Student: What surface of the target does this binder cover?

Tutor: The target is RsmD, a 16S rRNA guanine methyltransferase from Verrucomicrobiales. The binder lays its first helix across a hydrophobic patch of helix and strand, bordered by charged side chains and loops. Every effect we discuss comes from comparing predicted complexes, so structures and outcomes alike are computed rather than measured.

Student: The target sequence is: MRIISGTAGKRTLQVPKAVTRPSTDRLREALFSILSHRMEGARVLDLFAGSGALGLECLSRGAKSCDFVDDSREAGRVIRRNLKSLGLQGGSMNERDVFGFLRGGVGPYDLVFADPPYYQSRGDRDFIAELLQHETLPQMVAEDALLVLEDPPANRRDGLEEGTCWSLLDRRKYGSCGILFYQRVLNP

The starting binder, our initial baseline, is: MDRRDRRDEEERRELLEILESQVILDAAFLIAKAARRYKLSREDVEELEEAFEEMRRRHPIEDEEEFDEFMEYFLRYLNRFVEEALRERRRRR

Folding the sequences together gives this model.
Amino acid sequence: MRIISGTAGKRTLQVPKAVTRPSTDRLREALFSILSHRMEGARVLDLFAGSGALGLECLSRGAKSCDFVDDSREAGRVIRRNLKSLGLQGGSMNERDVFGFLRGGVGPYDLVFADPPYYQSRGDRDFIAELLQHETLPQMVAEDALLVLEDPPANRRDGLEEGTCWSLLDRRKYGSCGILFYQRVLNP
Amino acid sequence: MDRRDRRDEEERRELLEILESQVILDAAFLIAKAARRYKLSREDVEELEEAFEEMRRRHPIEDEEEFDEFMEYFLRYLNRFVEEALRERRRRR
């Protein structure tokens, strides 16, 4: 797995073996092309960070800061090592439960990524739904912030944002991976 | 023949999907920034969003040049929209 572009471009990342499946290089290439005009100076939150590939790419492309959140000690070690070896500034690793972190109410963020454990069957925790319904997350983001959520299309659930402050801007499929783009409903 | 054509079509389709997502997100970003800076009403924002969707329907984007032209056109529309909205507020005091 490699950083694609920016100051750390083409450098190899270390990936936690037991924690998460890393995003494909193809998915990340498409995503960061799509996000290109939102990167410079962005304050990033990378939830369920895993290897930190998404947040590290943002920092490499000129994001101002990235808070990484993952409750795995292995993810924490890998992300701290990647930050140091890549020479990236503005990264902060938080070895916490994601929803525990969100109760802290830090921010504001311009971009929020989440690649949670997938909802696959009845009875599974639905982390996408929990994020969209979360009481504190909306106060932690800028009004023009973007929420970028990975959710596999195989178990698609429509209308998760109904009754929330989030609006679905776009939904894309890249192989077995899905990306949902949400924005806060604008309150001028 | 079929294999090369299939790969070229797949690469073109991927490019078009990227450009479509990019234009949606870039327009949403521009509208959000304008709404904050100029304190546009929710009705103003909804009108801008509807205009954007109508423009996308009329002007399908099929390559990077058309993306740039579309974004330039939308930005000009957005600027004129903001100017008129601010002028109307002054008249309605």
């Amino acid at each position: 797995m490699r950083i694609i572009s920016g100051t750390a471009g083409k450098r190899t990342l270390q990936v936690p073996k037991a924690v998460t499946r890393p995003s494909t290089d193809r998915l990340r290439e498409a995503l960061f092309s799509i996000l290109s005009h939102r990167m410079e100076g962005a304050r990033v939150l990378d939830l369920f960070a895993g290897s930190g590939a998404l947040g590290l790419e943002c920092l490499s492309r000129g994001a101002k800061s990235c808070d990484f959140v993952d409750d795995s000690r292995e993810a924490g070690r890998v992300i701290r090592r990647n930050l140091k070896s890549l020479g990236l500034q503005g990264g902060s690793m938080n070895e916490r439960d994601v929803f525990g972190f969100l109760r802290g109410g830090v921010g504001p963020y311009d971009l929020v990524f989440a690649d949670p454990p997938y909802y696959q069957s009845r009875g599974d925790r639905d982390f996408i739904a929990e994020l969209l319904q979360h009481e504190t997350l909306p106060q932690m983001v800028a009004e023009d912030a973007l929420l970028v959520l990975e959710d596999p299309p195989a178990n698609r659930r429509d209308g998760l944002e109904e009754g929330t402050c989030w609006s679905l801007l776009d939904r894309r499929k890249y192989g077995s991976c899905g990306i949902l783009f949400y924005q806060r409903v604008l309150n001028p | 023949m079929d294999r090369r054509d299939r790969r070229d079509e797949e690469e073109r389709r991927e490019l078009l999907e990227i450009l479509e997502s990019q234009v949606i997100l870039d327009a949403a970003f521009l509208i959000a920034k304008a709404a904050r800076r100029y304190k546009l009403s929710r009705e103003d924002v909804e009108e801008l969003e509807e205009a954007f969707e109508e423009m996308r329907r009329r002007h399908p984007i099929e390559d990077e040049e058309e993306f740039d032209e579309f974004m330039e056109y939308f930005l000009r529309y957005l600027n004129r929209f903001v100017e008129e909205a601010l002028r109307e507020r002054r008249r309605r005091r």

In the first trial, is this binder improved by Glu20Trp, Gln22Ser, Phe29Arg and Arg42Val?

Tutor: It appears not; predicted binding worsens greatly, with no reliable pose. In the baseline, binder Glu20 forms a salt bridge with target Arg172, which tryptophan cannot do. Binder Gln22 hydrogen-bonds to target Ser36, Phe29 rests against target Arg38 and Asp144, and Arg42 bonds to the backbone of target Leu186. Any of these might matter.

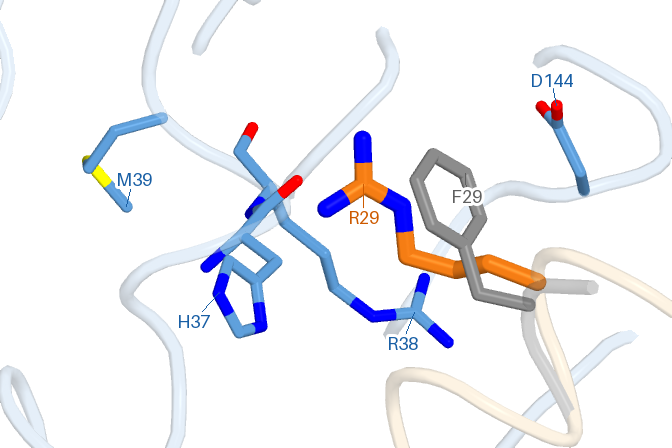
Phe29Arg overlaid on the earlier pose near His37, Arg38 and Asp144, with the old side chain gray, the new one orange and target residues blue. Only one of the repeated predictions is pictured each time, with dashes for its possible hydrogen bonds; the text follows the consensus of the predictions, so the two can differ.

Student: What's the binding verdict on Phe29Arg with Arg36Lys?

Tutor: Unfavorable: much weaker predicted binding, and no dependable placement. Binder Arg36 only grazes target Glu143, while replacing Phe29 could put a positive charge beside target Arg38. Repulsion is conceivable, but this pair cannot establish it.

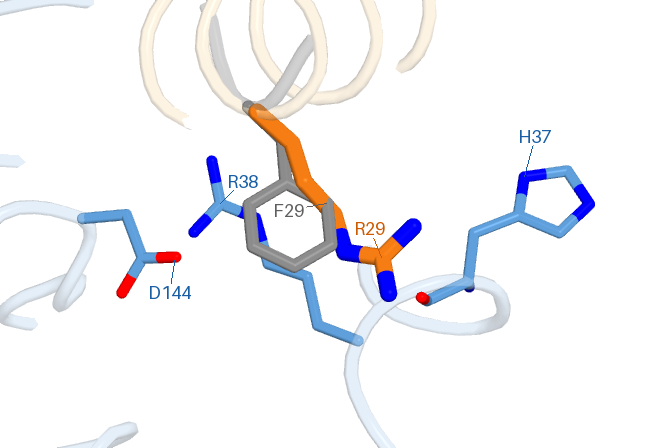
Phe29Arg overlaid near target His37, Arg38 and Asp144.

Student: How would Gln22Met, Lys33Arg, Ala35Asn and His59Tyr change engagement with the target?

Tutor: They strengthen predicted engagement, and all are carried into the baseline. Binder Met22 gives up the hydrogen bond to target Ser36 but lies against Leu13, Ser33 and Ile34, a largely greasy setting that may suit methionine. Binder Arg33 settles against target Asp144, which lysine merely brushed, and Asn35 adds a hydrogen bond to target Asn187. Binder Tyr59 makes no lasting contact. The pose shifts, bringing binder Phe67 onto target His37. No single edit can claim the gain.

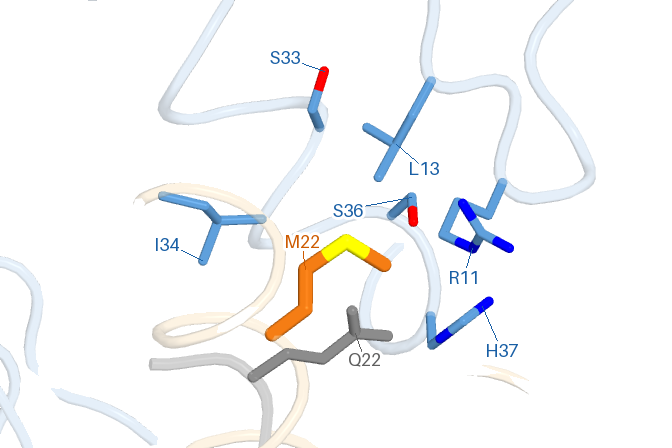
Gln22Met with target Leu13, Ser33, Ile34 and Ser36.

Student: Does the binder bind better with Arg36Lys and Glu66Asp?

Tutor: No, it is predicted to bind far worse. Binder Asp66, like the glutamate, stays off the target. The pose moves, and binder Lys36 leaves the vicinity of target Glu143 and Asp144 for a salt bridge with Asp115 and backbone bonds to Asp115 and Pro116. Meanwhile binder Glu14, Ser21 and Asp26 lose their contacts with target Arg26, Ile34 and His37, respectively. The new bonds apparently cannot make up for that.

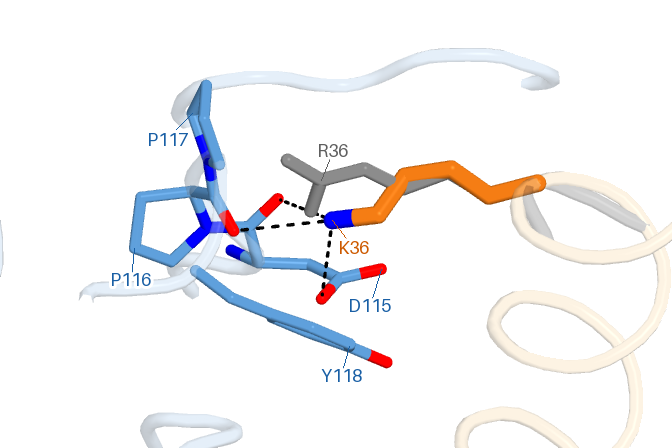
Arg36Lys near target Asp115 and Pro116, with the old binder laid onto the new pose.

Student: Rate Glu10Tyr, Ile18Asn, Arg36Lys and Leu40Ile as positive, negative or null for affinity.

Tutor: Strongly negative, most likely; the prediction finds no convincing pose. Binder Ile18 sits on target Ala30, a nonpolar contact that asparagine may serve poorly. Binder Leu40 bonds through its backbone to target Asn187, and a branched isoleucine might disturb that loop. Binder Glu10 and Arg36 have little contact to lose.

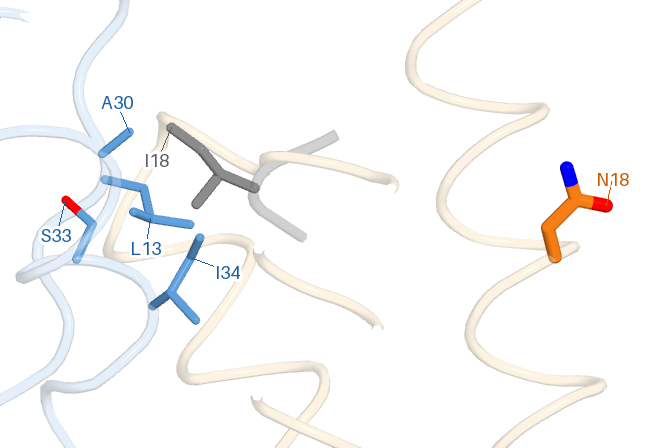
Ile18Asn overlaid near target Ala30, Ser33 and Ile34.

Student: What happens to binding if we go with Glu14Ala, Glu64Asp, Phe67Ile and Asp68Met?

Tutor: Predicted binding gets much weaker, and the placement becomes uncertain. Alanine cannot keep binder Glu14's salt bridge with target Arg26. The other edits lie in the binder's third helix, where Glu64 leans on target Leu13, Phe67 on His37, and Asp68 skims Arg11. Shortening a side chain and removing a ring could loosen that support.

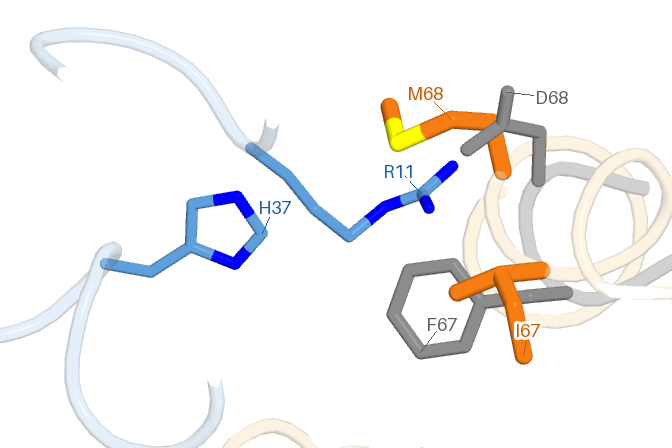
Phe67Ile and Asp68Met overlaid near target Arg11 and His37.

Student: Is the binder improved by Glu20Asn and Leu25Val?

Tutor: It appears not; modelled binding worsens. Neutral Asn20 loses the salt bridge to target Arg172, although binder Glu17 picks one up as the pose shifts and binder Arg56 comes close to that same positive charge. Binder Leu25 reaches target Ile34, Leu146, Leu169 and Phe181. The shorter valine keeps the backbone bond to target Arg38 but misses both leucines, suggesting an underfilled pocket. Binder Met22 also leaves target Leu13, and Phe67 leaves His37.

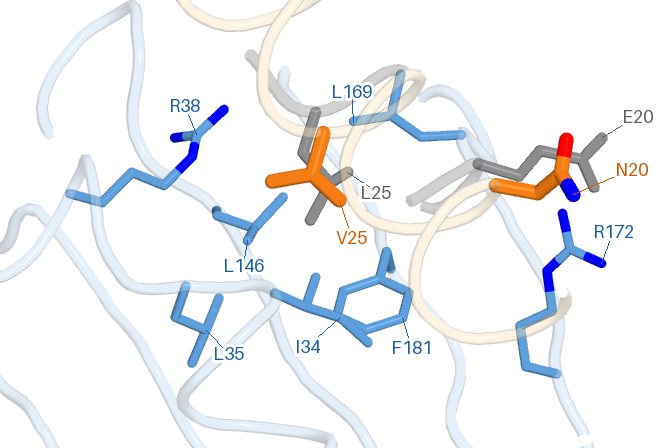
Leu25Val and Glu20Asn with target Ile34, Leu146, Leu169, Arg172 and Phe181.

Student: What's the verdict on Glu10Ile, Glu14Trp, Met22Gln and Ala32Ile?

Tutor: Unfavorable: far weaker computed binding, without a trustworthy pose. Binder Glu10 has no stable partner, but Trp14 removes the charge facing target Arg26, and Gln22 restores a polar group beside target Leu13 and Ile34. Binder Ala32 fits against target Asp144 and Leu186, where isoleucine may be too bulky.

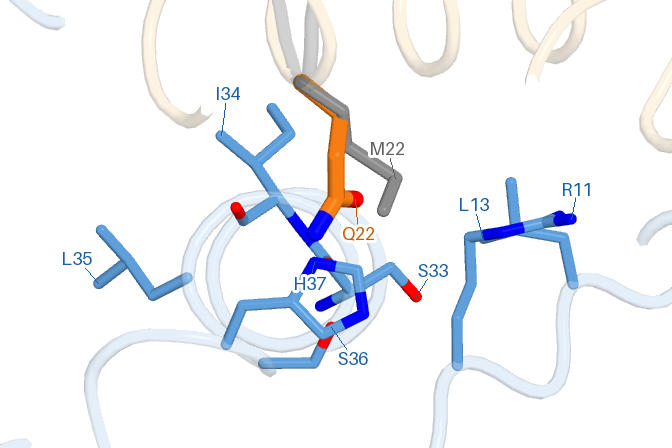
Met22Gln overlaid near target Leu13, Ser33 and Ile34.

Student: How would Phe29Arg with Glu62Arg change engagement?

Tutor: The pair strengthens predicted engagement and joins the baseline. Binder Arg29 preserves the phenylalanine's packing on target Arg38 and Asp144 and adds a hydrogen bond to the backbone of His37, despite the like charge of Arg38 nearby. Position 62, in a binder loop, has no steady contact before or after. Binder Ile18 gains target Ser33, while Asp26 loses its packing on target His37.

So repulsion alone cannot explain the earlier results with Phe29Arg. Its effect seems to depend on the surrounding sequence.

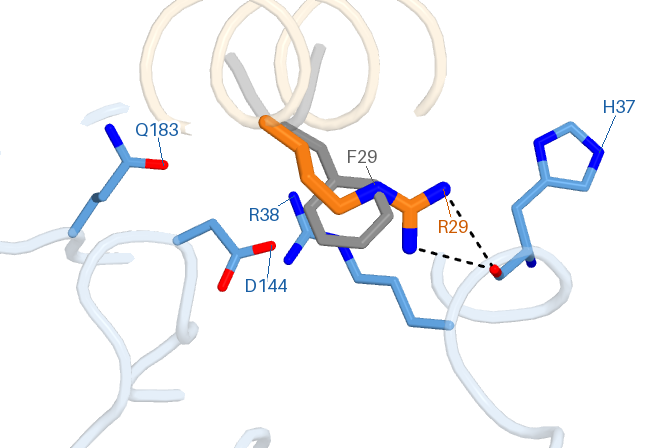
Phe29Arg with target His37, Arg38, Asp144 and Gln183.

Student: Does it bind better with Glu11Gln and Ile24Trp?

Tutor: No, far worse in the prediction, which settles on no clear pose. Binder Glu11 hardly reaches target Val15 and Lys17, whereas Ile24 lies against target Leu169 and Asp170. Crowding by the large tryptophan ring is a plausible cause, though unproven.

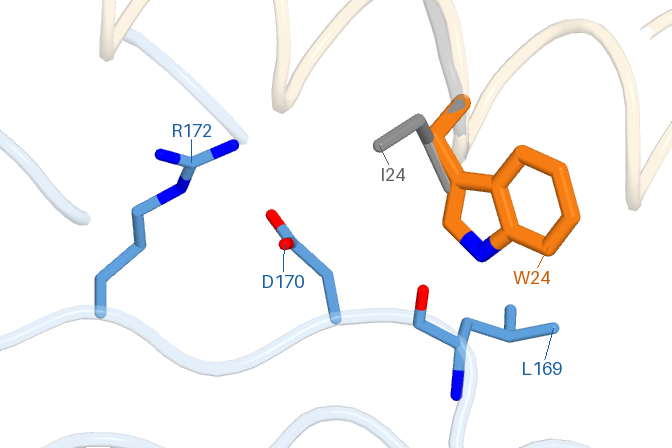
Ile24Trp overlaid near target Leu169, Asp170 and Arg172.

Student: How do Ala27Ser and Arg36Lys rate for affinity?

Tutor: Null, most likely, so the baseline stays. Binder position 27 has no steady contact either way, and Lys36 brushes target Glu143 just as arginine does. Lysine is therefore tolerated here in the model, although it appeared in several much weaker variants.

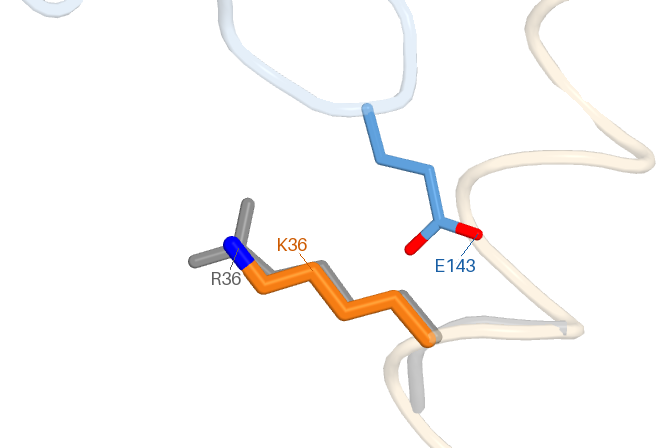
Arg36Lys beside target Glu143.

Student: What happens if we go with Ile18Met and Arg29Asn?

Tutor: Expected binding gets much weaker, with no secure pose. Binder Ile18 now covers target Ala30, Ser33 and Ile34, and flexible methionine may fit there less snugly. Binder Asn29 may be too short to reproduce arginine's packing on target Arg38 and Asp144 or its bond to His37.

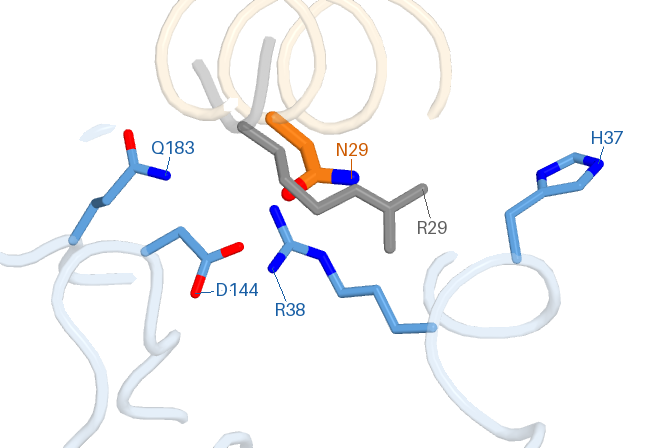
Arg29Asn with target His37, Arg38 and Asp144.

Student: Is the binder improved by Glu10Arg, Glu14Leu, Ala28Pro and Arg33Phe?

Tutor: It appears not; predicted binding worsens sharply and the pose is unresolved. Binder Glu10 only skims target Ala18 and Val19, but Leu14 and Phe33 cannot form the salt bridges to target Arg26 and Asp144. Binder Ala28 touches target Leu169 from within the main helix, which proline could kink.

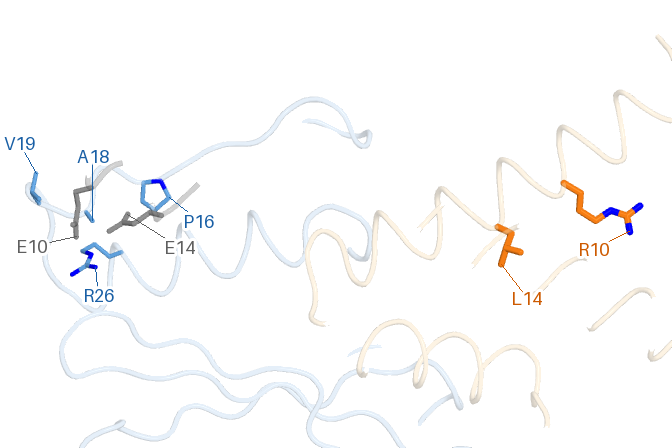
Glu14Leu and Glu10Arg overlaid near target Ala18, Val19 and Arg26.

Student: What's the verdict on Arg42Glu and Glu64Leu?

Tutor: Unfavorable: much weaker modelled binding, and no credible placement. Binder Arg42 now makes only glancing contact with target Asn187. Binder Glu64 lies against target Leu13 and hydrogen-bonds to its backbone, which a leucine side chain cannot do. That may matter, as may the charge reversal in the binder's second helix.

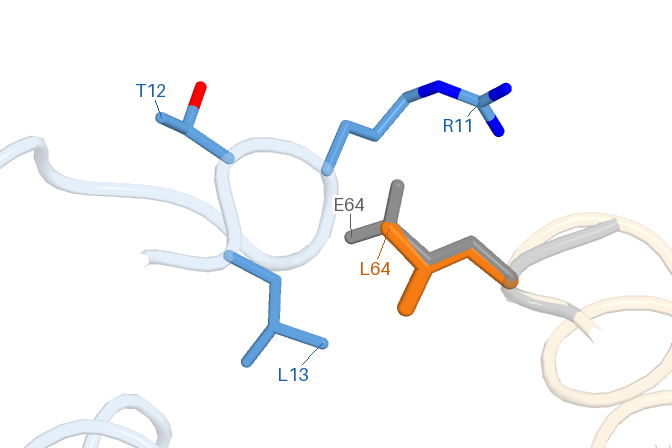
Glu64Leu overlaid near target Arg11, Thr12 and Leu13.

Student: How would Glu11Asp, Ser21Lys, Leu25Phe and Arg42Asn change engagement?

Tutor: They greatly weaken predicted engagement, leaving no reliable pose. Binder Glu11 and Arg42 are peripheral, but Ser21 nestles against target Ile34 while hydrogen-bonding to Asp170 and Arg172. Lysine may not fit there, and phenylalanine could overfill the pocket that holds binder Leu25.

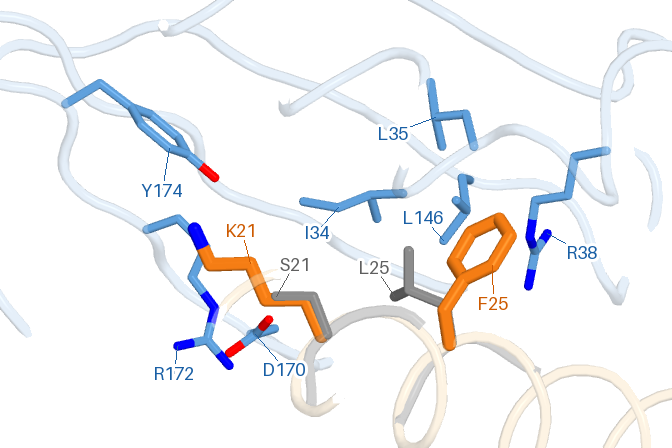
Leu25Phe and Ser21Lys overlaid near target Ile34, Leu146, Asp170 and Arg172.

Student: Does it bind better with Glu14Ala, Glu20Asp, Ala32Ser and Arg36Thr?

Tutor: No, worse, by prediction. Binder Asp20 keeps the salt bridge with target Arg172, but Ala14 loses the one with Arg26. Binder Ser32 trades packing on target Asp144 and Leu186 for a bond to the backbone of Glu143, and Thr36 also bonds to that glutamate. Binder Asn35 moves onto target Leu186, while Val45 comes off it, and Asn35 and Leu40 lose their bonds to target Asn187. The losses seem to outweigh the gains.

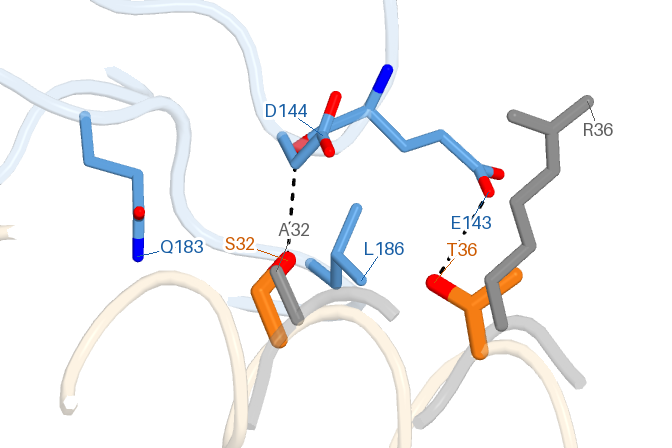
Ala32Ser and Arg36Thr with target Glu143, Asp144 and Leu186.

Student: Are Arg3Pro and Arg36Lys positive, negative or null?

Tutor: Null, most likely, and neither is kept. Binder position 3 stays clear of the target at the start of the helix, where proline is generally easier to accommodate. Binder Lys36 sits closer against target Glu143 than arginine does, without a predicted benefit.

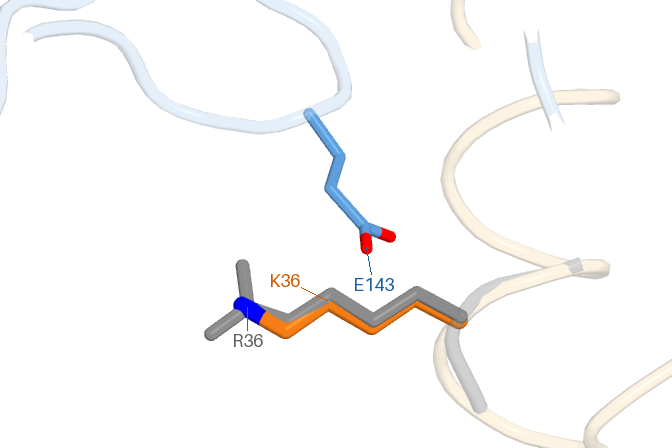
Arg36Lys next to target Glu143.

Student: What happens to binding with Glu11Tyr and Ile18Leu?

Tutor: It gets much weaker in the prediction, with no well-defined pose. Binder Glu11 has only slight contact with target Val15 and Lys17. Leucine is as greasy as Ile18 but branches differently, so shape may matter against target Ala30, Ser33 and Ile34. Still, the tyrosine could be responsible.

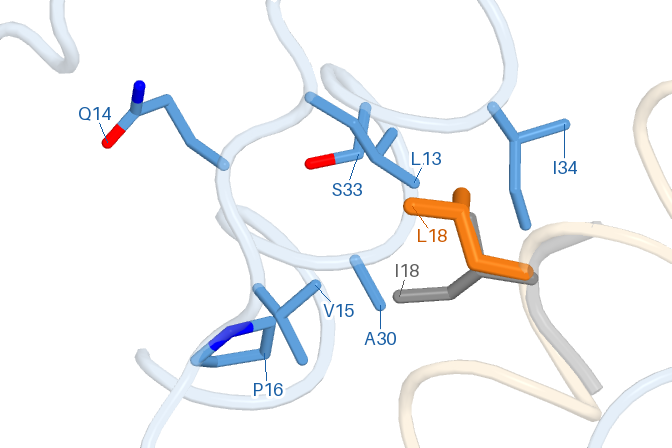
Ile18Leu overlaid near target Ala30, Ser33 and Ile34.

Student: Which design comes out best overall?

Tutor: The one carrying Gln22Met, Phe29Arg, Lys33Arg, Ala35Asn, His59Tyr and Glu62Arg. It is predicted to bind far better than the start, with a confidently modelled interface.

Its sequence is: MDRRDRRDEEERRELLEILESMVILDAARLIARANRRYKLSREDVEELEEAFEEMRRRYPIRDEEEFDEFMEYFLRYLNRFVEEALRERRRRR

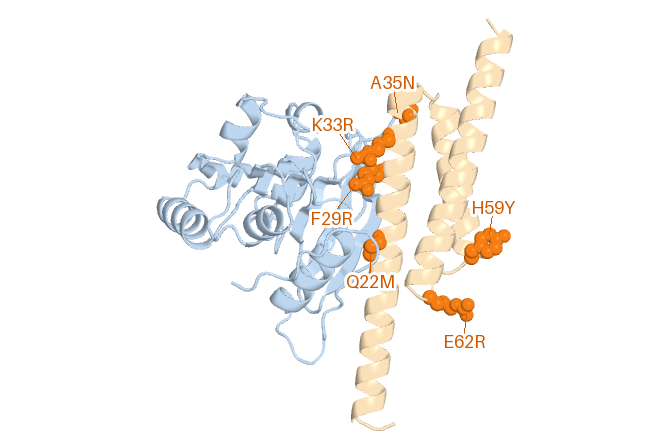
The final complex, with the target pale blue, the binder pale orange and side chains that differ from the start as orange spheres.

Student: So what does this target want from a binder?

Tutor: The predictions favor a helix with closely fitted nonpolar side chains: Ile18 and Met22 against target Ile34, Ile24 and Ala28 on target Leu169, Leu25 in the pocket by target Leu146 and Phe181, and Ala32 against target Leu186. Small, polar Ser21 bonds to target Asp170 and Arg172.

Around that core, they favor acids at binder positions 14 and 20, facing target Arg26 and Arg172, and arginines at 29 and 33, beside target Asp144. Binder Asp26 and Phe67 hold target His37, Asn35 and the Leu40 backbone hold Asn187, and Glu64 holds Leu13.

Because the edits come in groups, individual preferences remain inferences. Still, the predictions argue against adding bulk at binder positions 21, 24, 25 and 32, shortening Leu25, replacing Ile18, putting proline mid-helix, or giving up those salt bridges for new bonds at the rim.